# Reshaping a minibinder for a MutT/Nudix hydrolase

The starting design is a 90-residue minibinder that lays its first helix across strands of the target, a MutT/Nudix hydrolase.

Target sequence: MNEQKFQLGVKALITNNKNEIMLLRVDTSHFKDKNKNLYYWDIPGGRIQEGHTVEDTLLREVEEEIGTREIKVERHFDSFVSNIKIPPHNDGLILFVFRCMLKKPNQKIILNEESTEYKWTPAKEAKKLLTHKYPKSFIDKLDSI

Starting design: MSLSKVLKAKAKLPKDGKDIRLNFDFSGVEDEEEKKEVLREVALAFLKLGRDNILLIVDVRYKDGSEEVYKIKLNKNTKPEEVKLEKISS

In silico complex, binder last:
Amino acid sequence: MNEQKFQLGVKALITNNKNEIMLLRVDTSHFKDKNKNLYYWDIPGGRIQEGHTVEDTLLREVEEEIGTREIKVERHFDSFVSNIKIPPHNDGLILFVFRCMLKKPNQKIILNEESTEYKWTPAKEAKKLLTHKYPKSFIDKLDSI
Amino acid sequence: MSLSKVLKAKAKLPKDGKDIRLNFDFSGVEDEEEKKEVLREVALAFLKLGRDNILLIVDVRYKDGSEEVYKIKLNKNTKPEEVKLEKISS
């Protein structure tokens, strides 16, 4: 078969009043084929499963990853073919990114076991950190924040 | 907007271009304009690869078991406003 499968994912580009971006430090030590002491920075989100909507998936993943679903989804920000493939079948990944804000600026953030920390990050720094999954076109678009 | 899916891509080797086959589950989408927006956003995502000879074959499945098939041709010089959704089956 010469077919390349793709999965869809959604990501929440959560910004604050200073136009900083919430980044999560993803711990890779729990992966089956883990690389020792490797981690990467990411934004909240996940893959869309059969029968679920984009909005439902976005809110559910945010709640699981940062402990709250109290976000305002402001607008679609970007869509792209990710630079990674998904094991075990090497499916491609299409990501839809939405610009969001916390409904409550002081909302308590409670990370799940997948991330070790979060930080509010200026776009200039975020561009240097978000290289896994995110192609150059998306990285360049972060200048518009 | 409702999306749930496994996407398939079909590539014609080599030199002359690739067919990429996508499957969408639109069971939760009732609005034609929302469907077109999703399909356009998918096309725009592939356009950013900057490649010639991209042919997307998009299978759209609905809750009632019906299907539609769309064809989308992309080249590196295709402008976003020139992206056309050509329905070839319903």

On that helix, Val42, Ala45, Phe46 and Leu49 cover a largely hydrophobic target surface including Phe6, Phe80, Val81, Ile94 and Phe96. Binder Glu41 hydrogen-bonds to target Ser79, and binder Lys48 forms a salt bridge with target Asp78.

All structures and binding outcomes here are computed predictions, not measurements. Each trial makes changes to the best binder so far, called the parent sequence.

## Trial 1

Q: Is L7A+K8L+F46Y a gain or a loss for binding?

A: A predicted loss. The variant cannot be placed reliably on the target. Of the three binder residues, only Phe46 has steady contacts in the parent, with target Phe6, Val81 and Ile94. An added hydroxyl may suit that oily patch poorly, though the other changes could contribute.

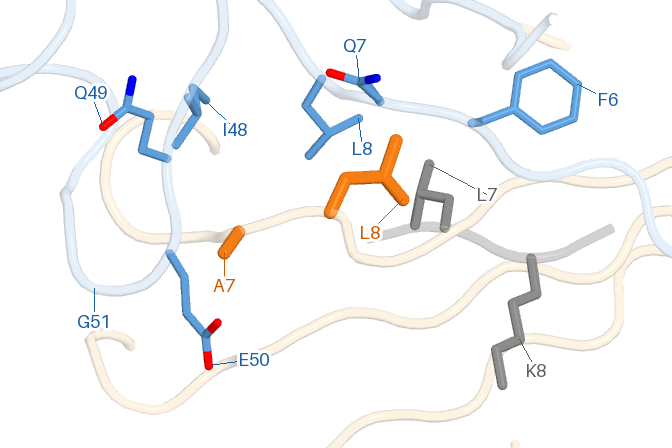
L7A+K8L overlaid on the parent pose near target Phe6, Leu8 and Ile48, with old side chains gray, new ones orange and target residues blue. Only one of the repeated predictions is pictured each time, with dashes for its possible hydrogen bonds; the text follows the consensus of the predictions, so the two can differ.

## Trial 2

Q: True or false: K5Q boosts affinity.

A: False; predicted affinity stays level. Binder Lys5, in a loop, has no steady partner, and glutamine only grazes target Leu8, Ile48 and His52, apparently too lightly to matter.

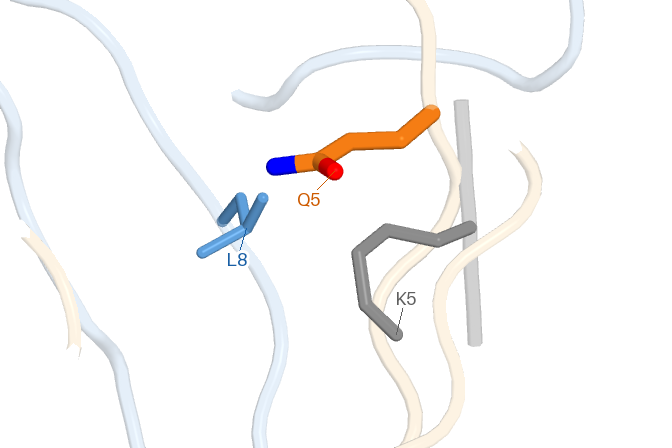
K5Q beside target Leu8, with the parent overlaid on the new pose.

## Trial 3

Q: What does V6I+D25E do to complex formation?

A: It is predicted to leave it about the same. In the binder loop, Ile6 gains packing against target Leu8, Val54 and Phe96. On the binder's second strand, Asp25 sits near the like-charged target Glu50, whereas Glu25 has no steady contact. Both differences look helpful, so the contacts do not explain the result.

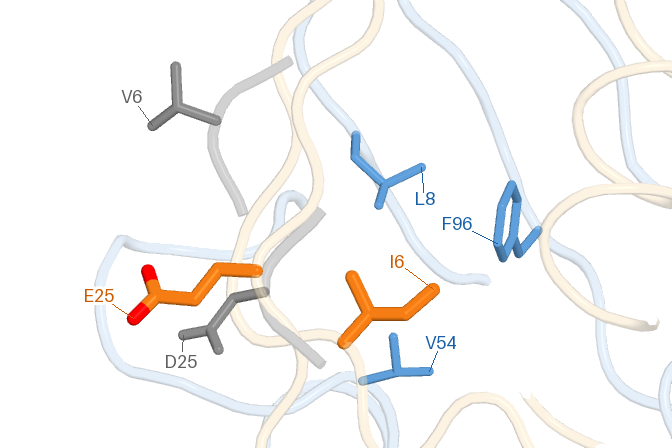
V6I+D25E with target Leu8, Val54 and Phe96, the parent overlaid on the new pose.

## Trial 4

Q: What effect does A45G have on affinity?

A: Computed affinity decreases. Binder Ala45 rests against target Ser79 and Phe80, and with glycine no dependable pose emerges. Glycine removes the contacting methyl group and tends to loosen helices; either could account for the loss.

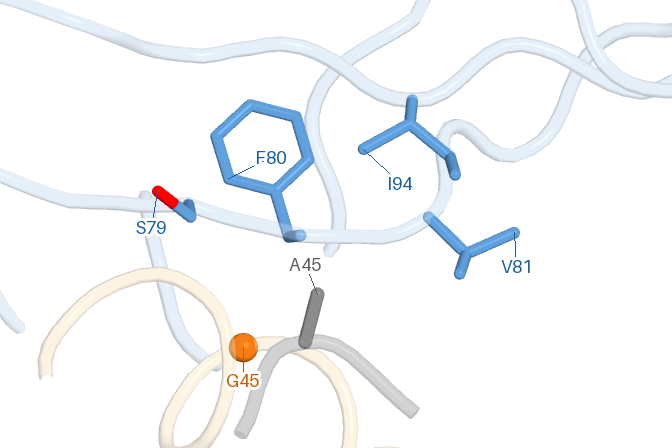
A45G beside target Ser79, Phe80, Val81 and Ile94.

## Trial 5

Q: How does K5L+A45W bind compared with the parent sequence?

A: More weakly, by prediction, and its placement is uncertain. Binder Lys5 has no steady contact to lose, while tryptophan may be too large for Ala45's place against target Ser79 and Phe80. Together with the glycine result, this suggests a snug fit for alanine, although A45W is not tested alone.

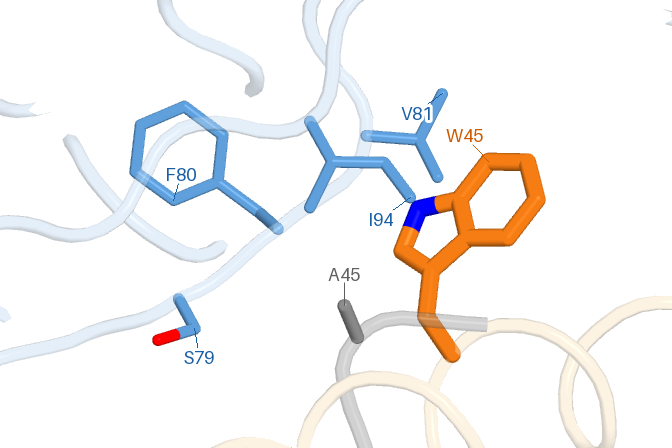
A45W beside target Ser79, Phe80, Val81 and Ile94.

## Trial 6

Q: How does predicted affinity respond to S4R?

A: It holds steady. Unlike serine, Arg4 in the binder loop reaches target Val73 and Phe98 and forms a salt bridge with Glu55. The pose shifts, adding a backbone hydrogen bond between binder Lys15 and target Asn2. The cost of ordering a flexible arginine may offset these gains.

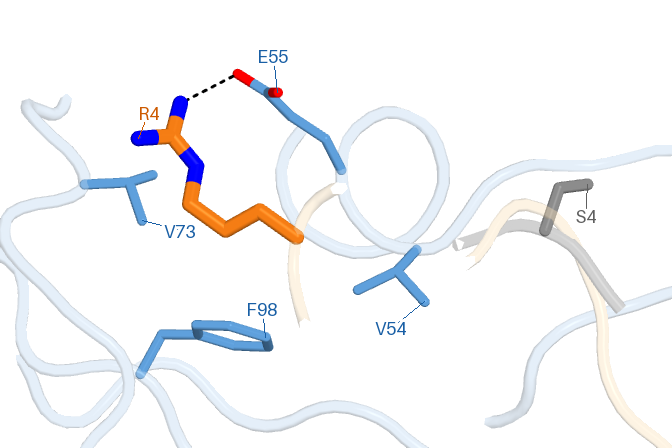
S4R near target Glu55, Val73 and Phe98, with the parent overlaid on the new pose.

## Trial 7

Q: Would you call F24M a gain or a loss?

A: Neither; the prediction is a wash. On the binder's second strand, Phe24 packs against target Leu8, which methionine only brushes. Binder Leu3 also loses contact with target Phe96, suggesting that neither contact is critical here.

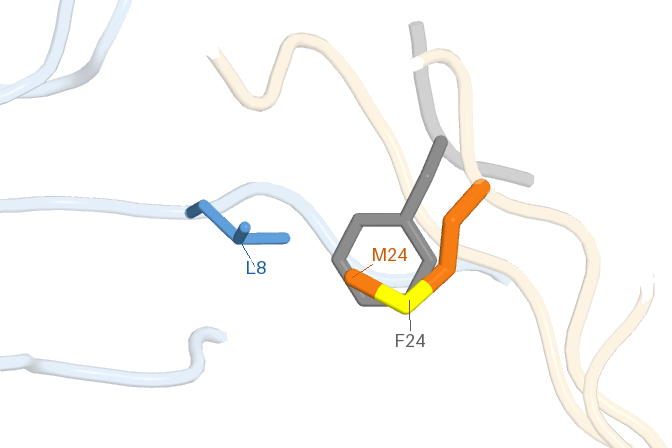
F24M beside target Leu8.

## Trial 8

Q: True or false: S2N+F46Y strengthens binding.

A: False; modelled affinity goes down, and no clear binding arrangement appears. Binder Ser2, in a loop, has no steady partner. Suspicion again falls on the tyrosine, whose hydroxyl might be buried without a hydrogen bond among target Phe6, Val81 and Ile94.

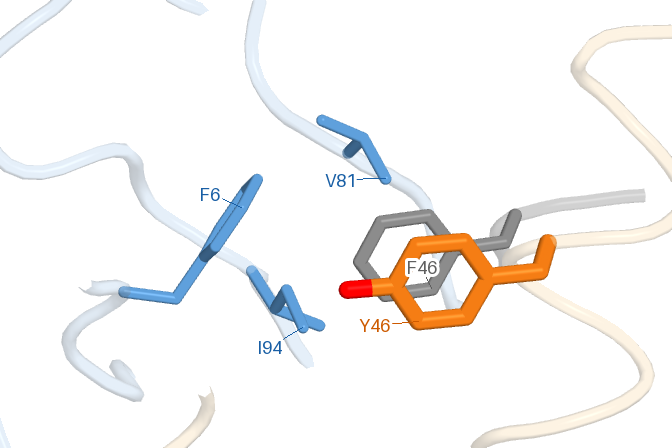
F46Y among target Phe6, Val81 and Ile94.

## Trial 9

Q: What do you expect M1Y+F46Y to do to complex formation?

A: Complex formation is predicted to be disfavoured. Binder Met1 only skims target Glu55 and Phe98, and the variant's contacts cannot be assigned. Three losing variants now share F46Y, making it the likely cause, though none isolates it.

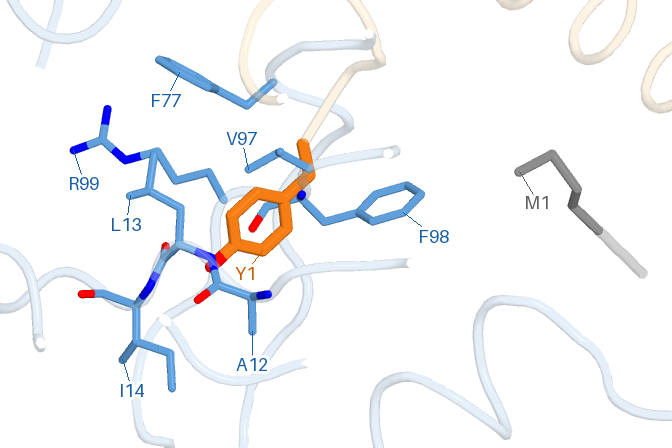
M1Y overlaid on the parent pose near target Phe77, Val97 and Phe98.

## Trial 10

Q: How does L3S+S4N+F46L affect affinity?

A: Predicted affinity decreases, with no trustworthy pose. Serine replaces binder Leu3, which leans on target Val54 and Phe96, and leucine removes the ring of binder Phe46; Ser4 has no steady contact. Lost hydrophobic packing is a plausible cause, but the changes cannot be separated.

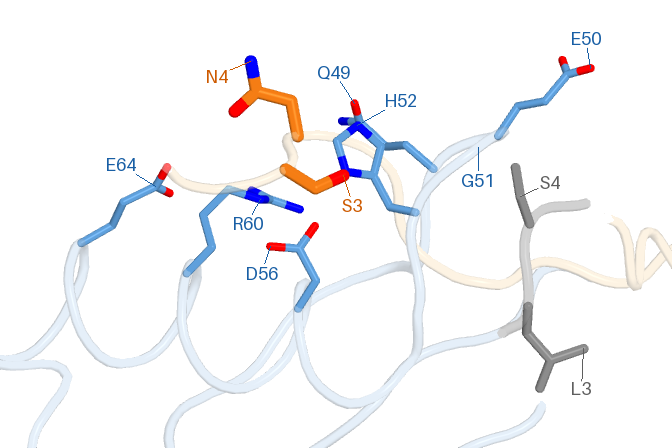
L3S+S4N overlaid on the parent pose near target Gln49, Glu50 and His52.

## Trial 11

Q: How does L3Y bind relative to the parent sequence?

A: It is expected to bind about as well. Binder Tyr3 keeps leucine's contacts with target Val54 and Phe96 and adds Phe98, so this loop position seems to tolerate a ring without benefiting. The starting design remains the parent sequence.

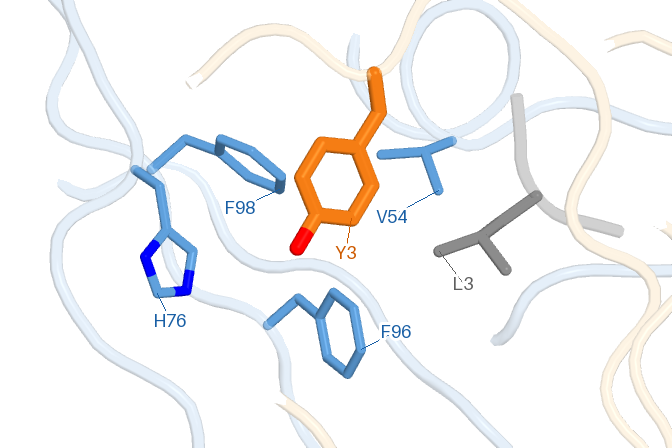
L3Y near target Val54, Phe96 and Phe98, with the parent overlaid on the new pose.

## Trial 12

Q: What happens to predicted affinity with E41F?

A: It rises sharply. On the binder helix, Glu41 lies against target His76 and hydrogen-bonds to Ser79. Phenylalanine gives up that bond, keeps His76 and reaches target Phe96 and Phe98. A nonpolar ring probably suits this aromatic cluster much better than a carboxylate, which is costly to remove from water.

The pose also shifts. Binder Lys5 gains a backbone hydrogen bond with target Glu50, and binder Val6 meets target Gln7 and Arg47. In exchange, binder Leu3 leaves target Phe96, binder Phe46 leaves target Val81, and binder Lys48 loses its bond to the target Ser79 backbone. E41F is carried forward.

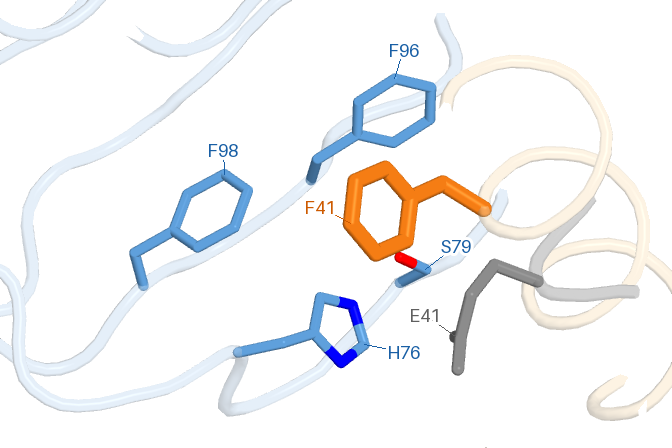
E41F among target His76, Ser79, Phe96 and Phe98.

## Trial 13

Q: Is K5E+A9L a gain or a loss, in your view?

A: A predicted gain. On the binder's first strand, Leu9 keeps alanine's backbone hydrogen bond with target Phe6 and adds packing against that residue. Binder Glu5 likewise keeps its backbone bond with target Glu50 and now packs there too, despite their like charges. Binder Val42 loses contact with target Leu8.

Adding packing to existing backbone pairing plausibly explains the gain, though neither change can be credited alone. Both join the parent sequence.

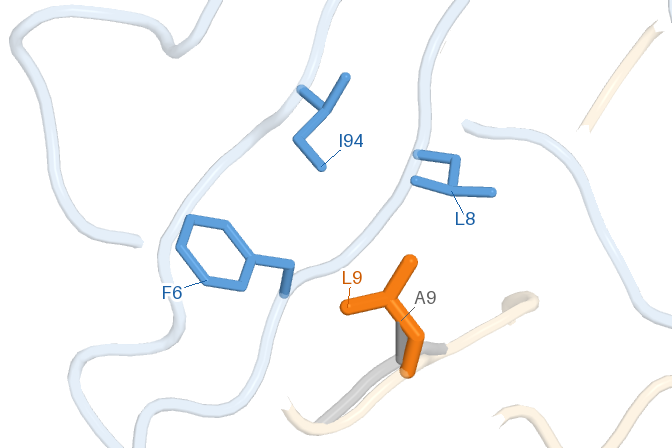
A9L beside target Phe6, Leu8 and Ile94.

## Trial 14

Q: True or false: L7I+A45G raises affinity.

A: False; computed affinity drops steeply. Binder Leu7 packs against target Leu8 and Ile48 and forms backbone hydrogen bonds with both. Isoleucine extends the packing to target Gln49 and Glu50 but loses the Leu8 bond. Binder Gly45 retains only glancing contact with target Ser79, Phe80 and Val81.

Binder Val42 regains target Leu8, evidently without compensating. A45G is already unfavourable alone, so it probably contributes; the share of L7I is unknown.

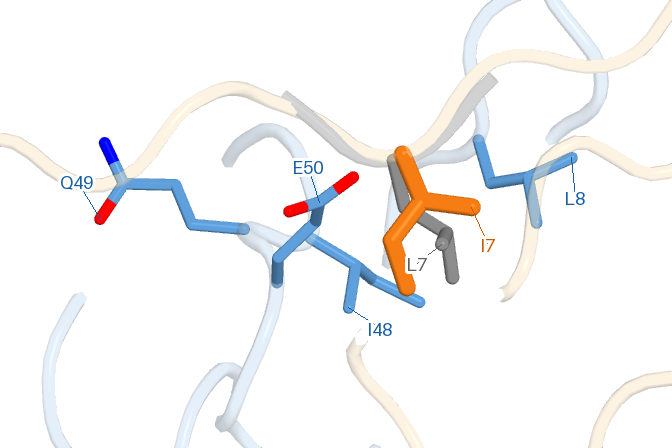
L7I beside target Leu8, Ile48, Gln49 and Glu50.

## Trial 15

Q: How should V42I+L44N+K48E influence complex formation?

A: It is predicted to be strongly disfavoured, and the pose is unresolved. In the parent helix, Val42 contacts target Phe96, Leu44 grazes target His76 and Ser79, and Lys48 bonds to target Asp78 and Ser137. K48E turns a salt bridge into likely repulsion. Asparagine may also weaken the helix and isoleucine may crowd the interface, so the blame cannot be assigned.

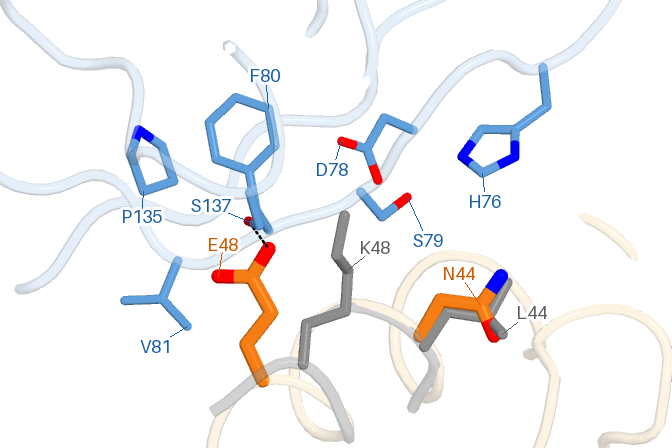
L44N+K48E near target His76, Asp78, Ser79 and Ser137.

## Trial 16

Q: What is the effect of M1S+E34N+P80L on affinity?

A: Modelled affinity increases. In a binder loop, Leu80 settles against target His76, which proline scarcely reaches. On the helix, Asn34 preserves glutamate's packing with target Thr53 and its hydrogen bond to the target Val54 backbone. Binder Ser1 newly brushes target Gln49, while binder Leu7 loses its backbone bond with target Leu8.

Fuller coverage of target His76 is a plausible explanation, but no variant isolates it. All three changes are carried forward.

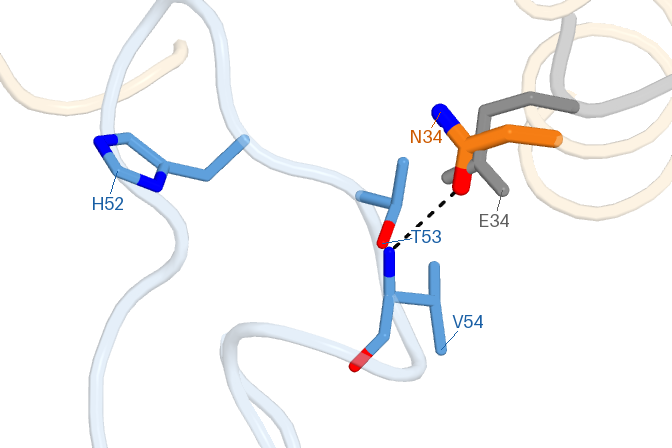
E34N beside target His52, Thr53 and Val54.

## Trial 17

Q: How does S27H+N34D bind compared with the parent sequence?

A: Much the same, by prediction. In a binder loop, His27 keeps serine's backbone bond with target Gly51 and adds packing and a hydrogen bond with target Glu50. Binder Asp34 repeats asparagine's contacts with target Thr53 and Val54. The new polar contact may merely replace bonds to water. Neither change is kept.

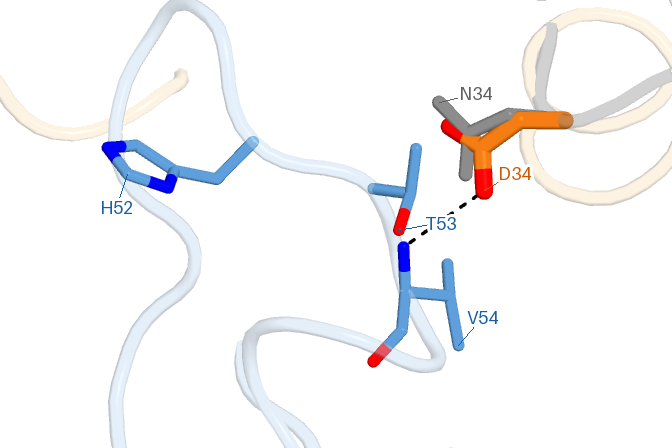
N34D beside target His52, Thr53 and Val54.

## The final design and what the target wants

The best design comes from trial 16. It carries M1S+K5E+A9L+E34N+E41F+P80L and is predicted to bind far better than the start, with a confidently modelled interface.

Final design: SSLSEVLKLKAKLPKDGKDIRLNFDFSGVEDEENKKEVLRFVALAFLKLGRDNILLIVDVRYKDGSEEVYKIKLNKNTKLEEVKLEKISS

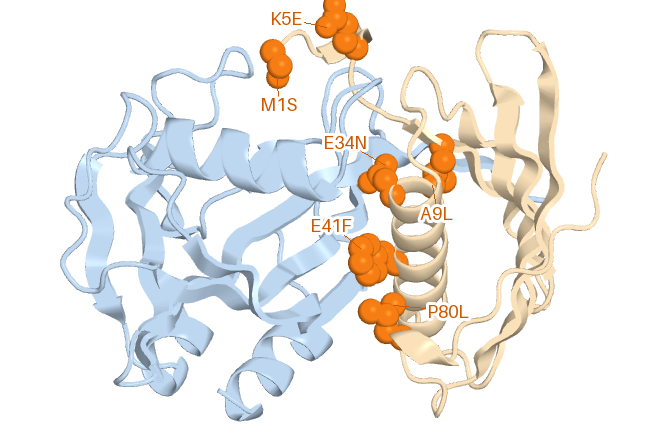
The final complex, with the target pale blue, the binder pale orange and side chains that differ from the start as orange spheres.

The predictions favor a binder helix with a closely fitted hydrophobic face. The clearest gain is phenylalanine at binder position 41, against target His76, Phe96 and Phe98. Binder Val38, Val42, Leu49 and the loop's Leu80 extend the nonpolar coverage. The helix also appears to need a small alanine at 45, phenylalanine at 46 and a positive charge at 48, facing target Asp78.

A second anchor is backbone pairing, from binder positions 5, 7 and 27 to target Glu50, Ile48 and Gly51, and from binder positions 9, 11 and 13 to target Phe6, Gln4 and Asn2. Leucines at binder positions 7 and 9 add packing there, while position 34 keeps its contacts with several polar side chains.

The predictions argue against glycine at binder position 45 and, from combined changes only, against tryptophan at 45, tyrosine or leucine at 46 and glutamate at 48. Extra loop contacts alone often bring no predicted benefit, so they are a poor reason to disturb the helix's fit.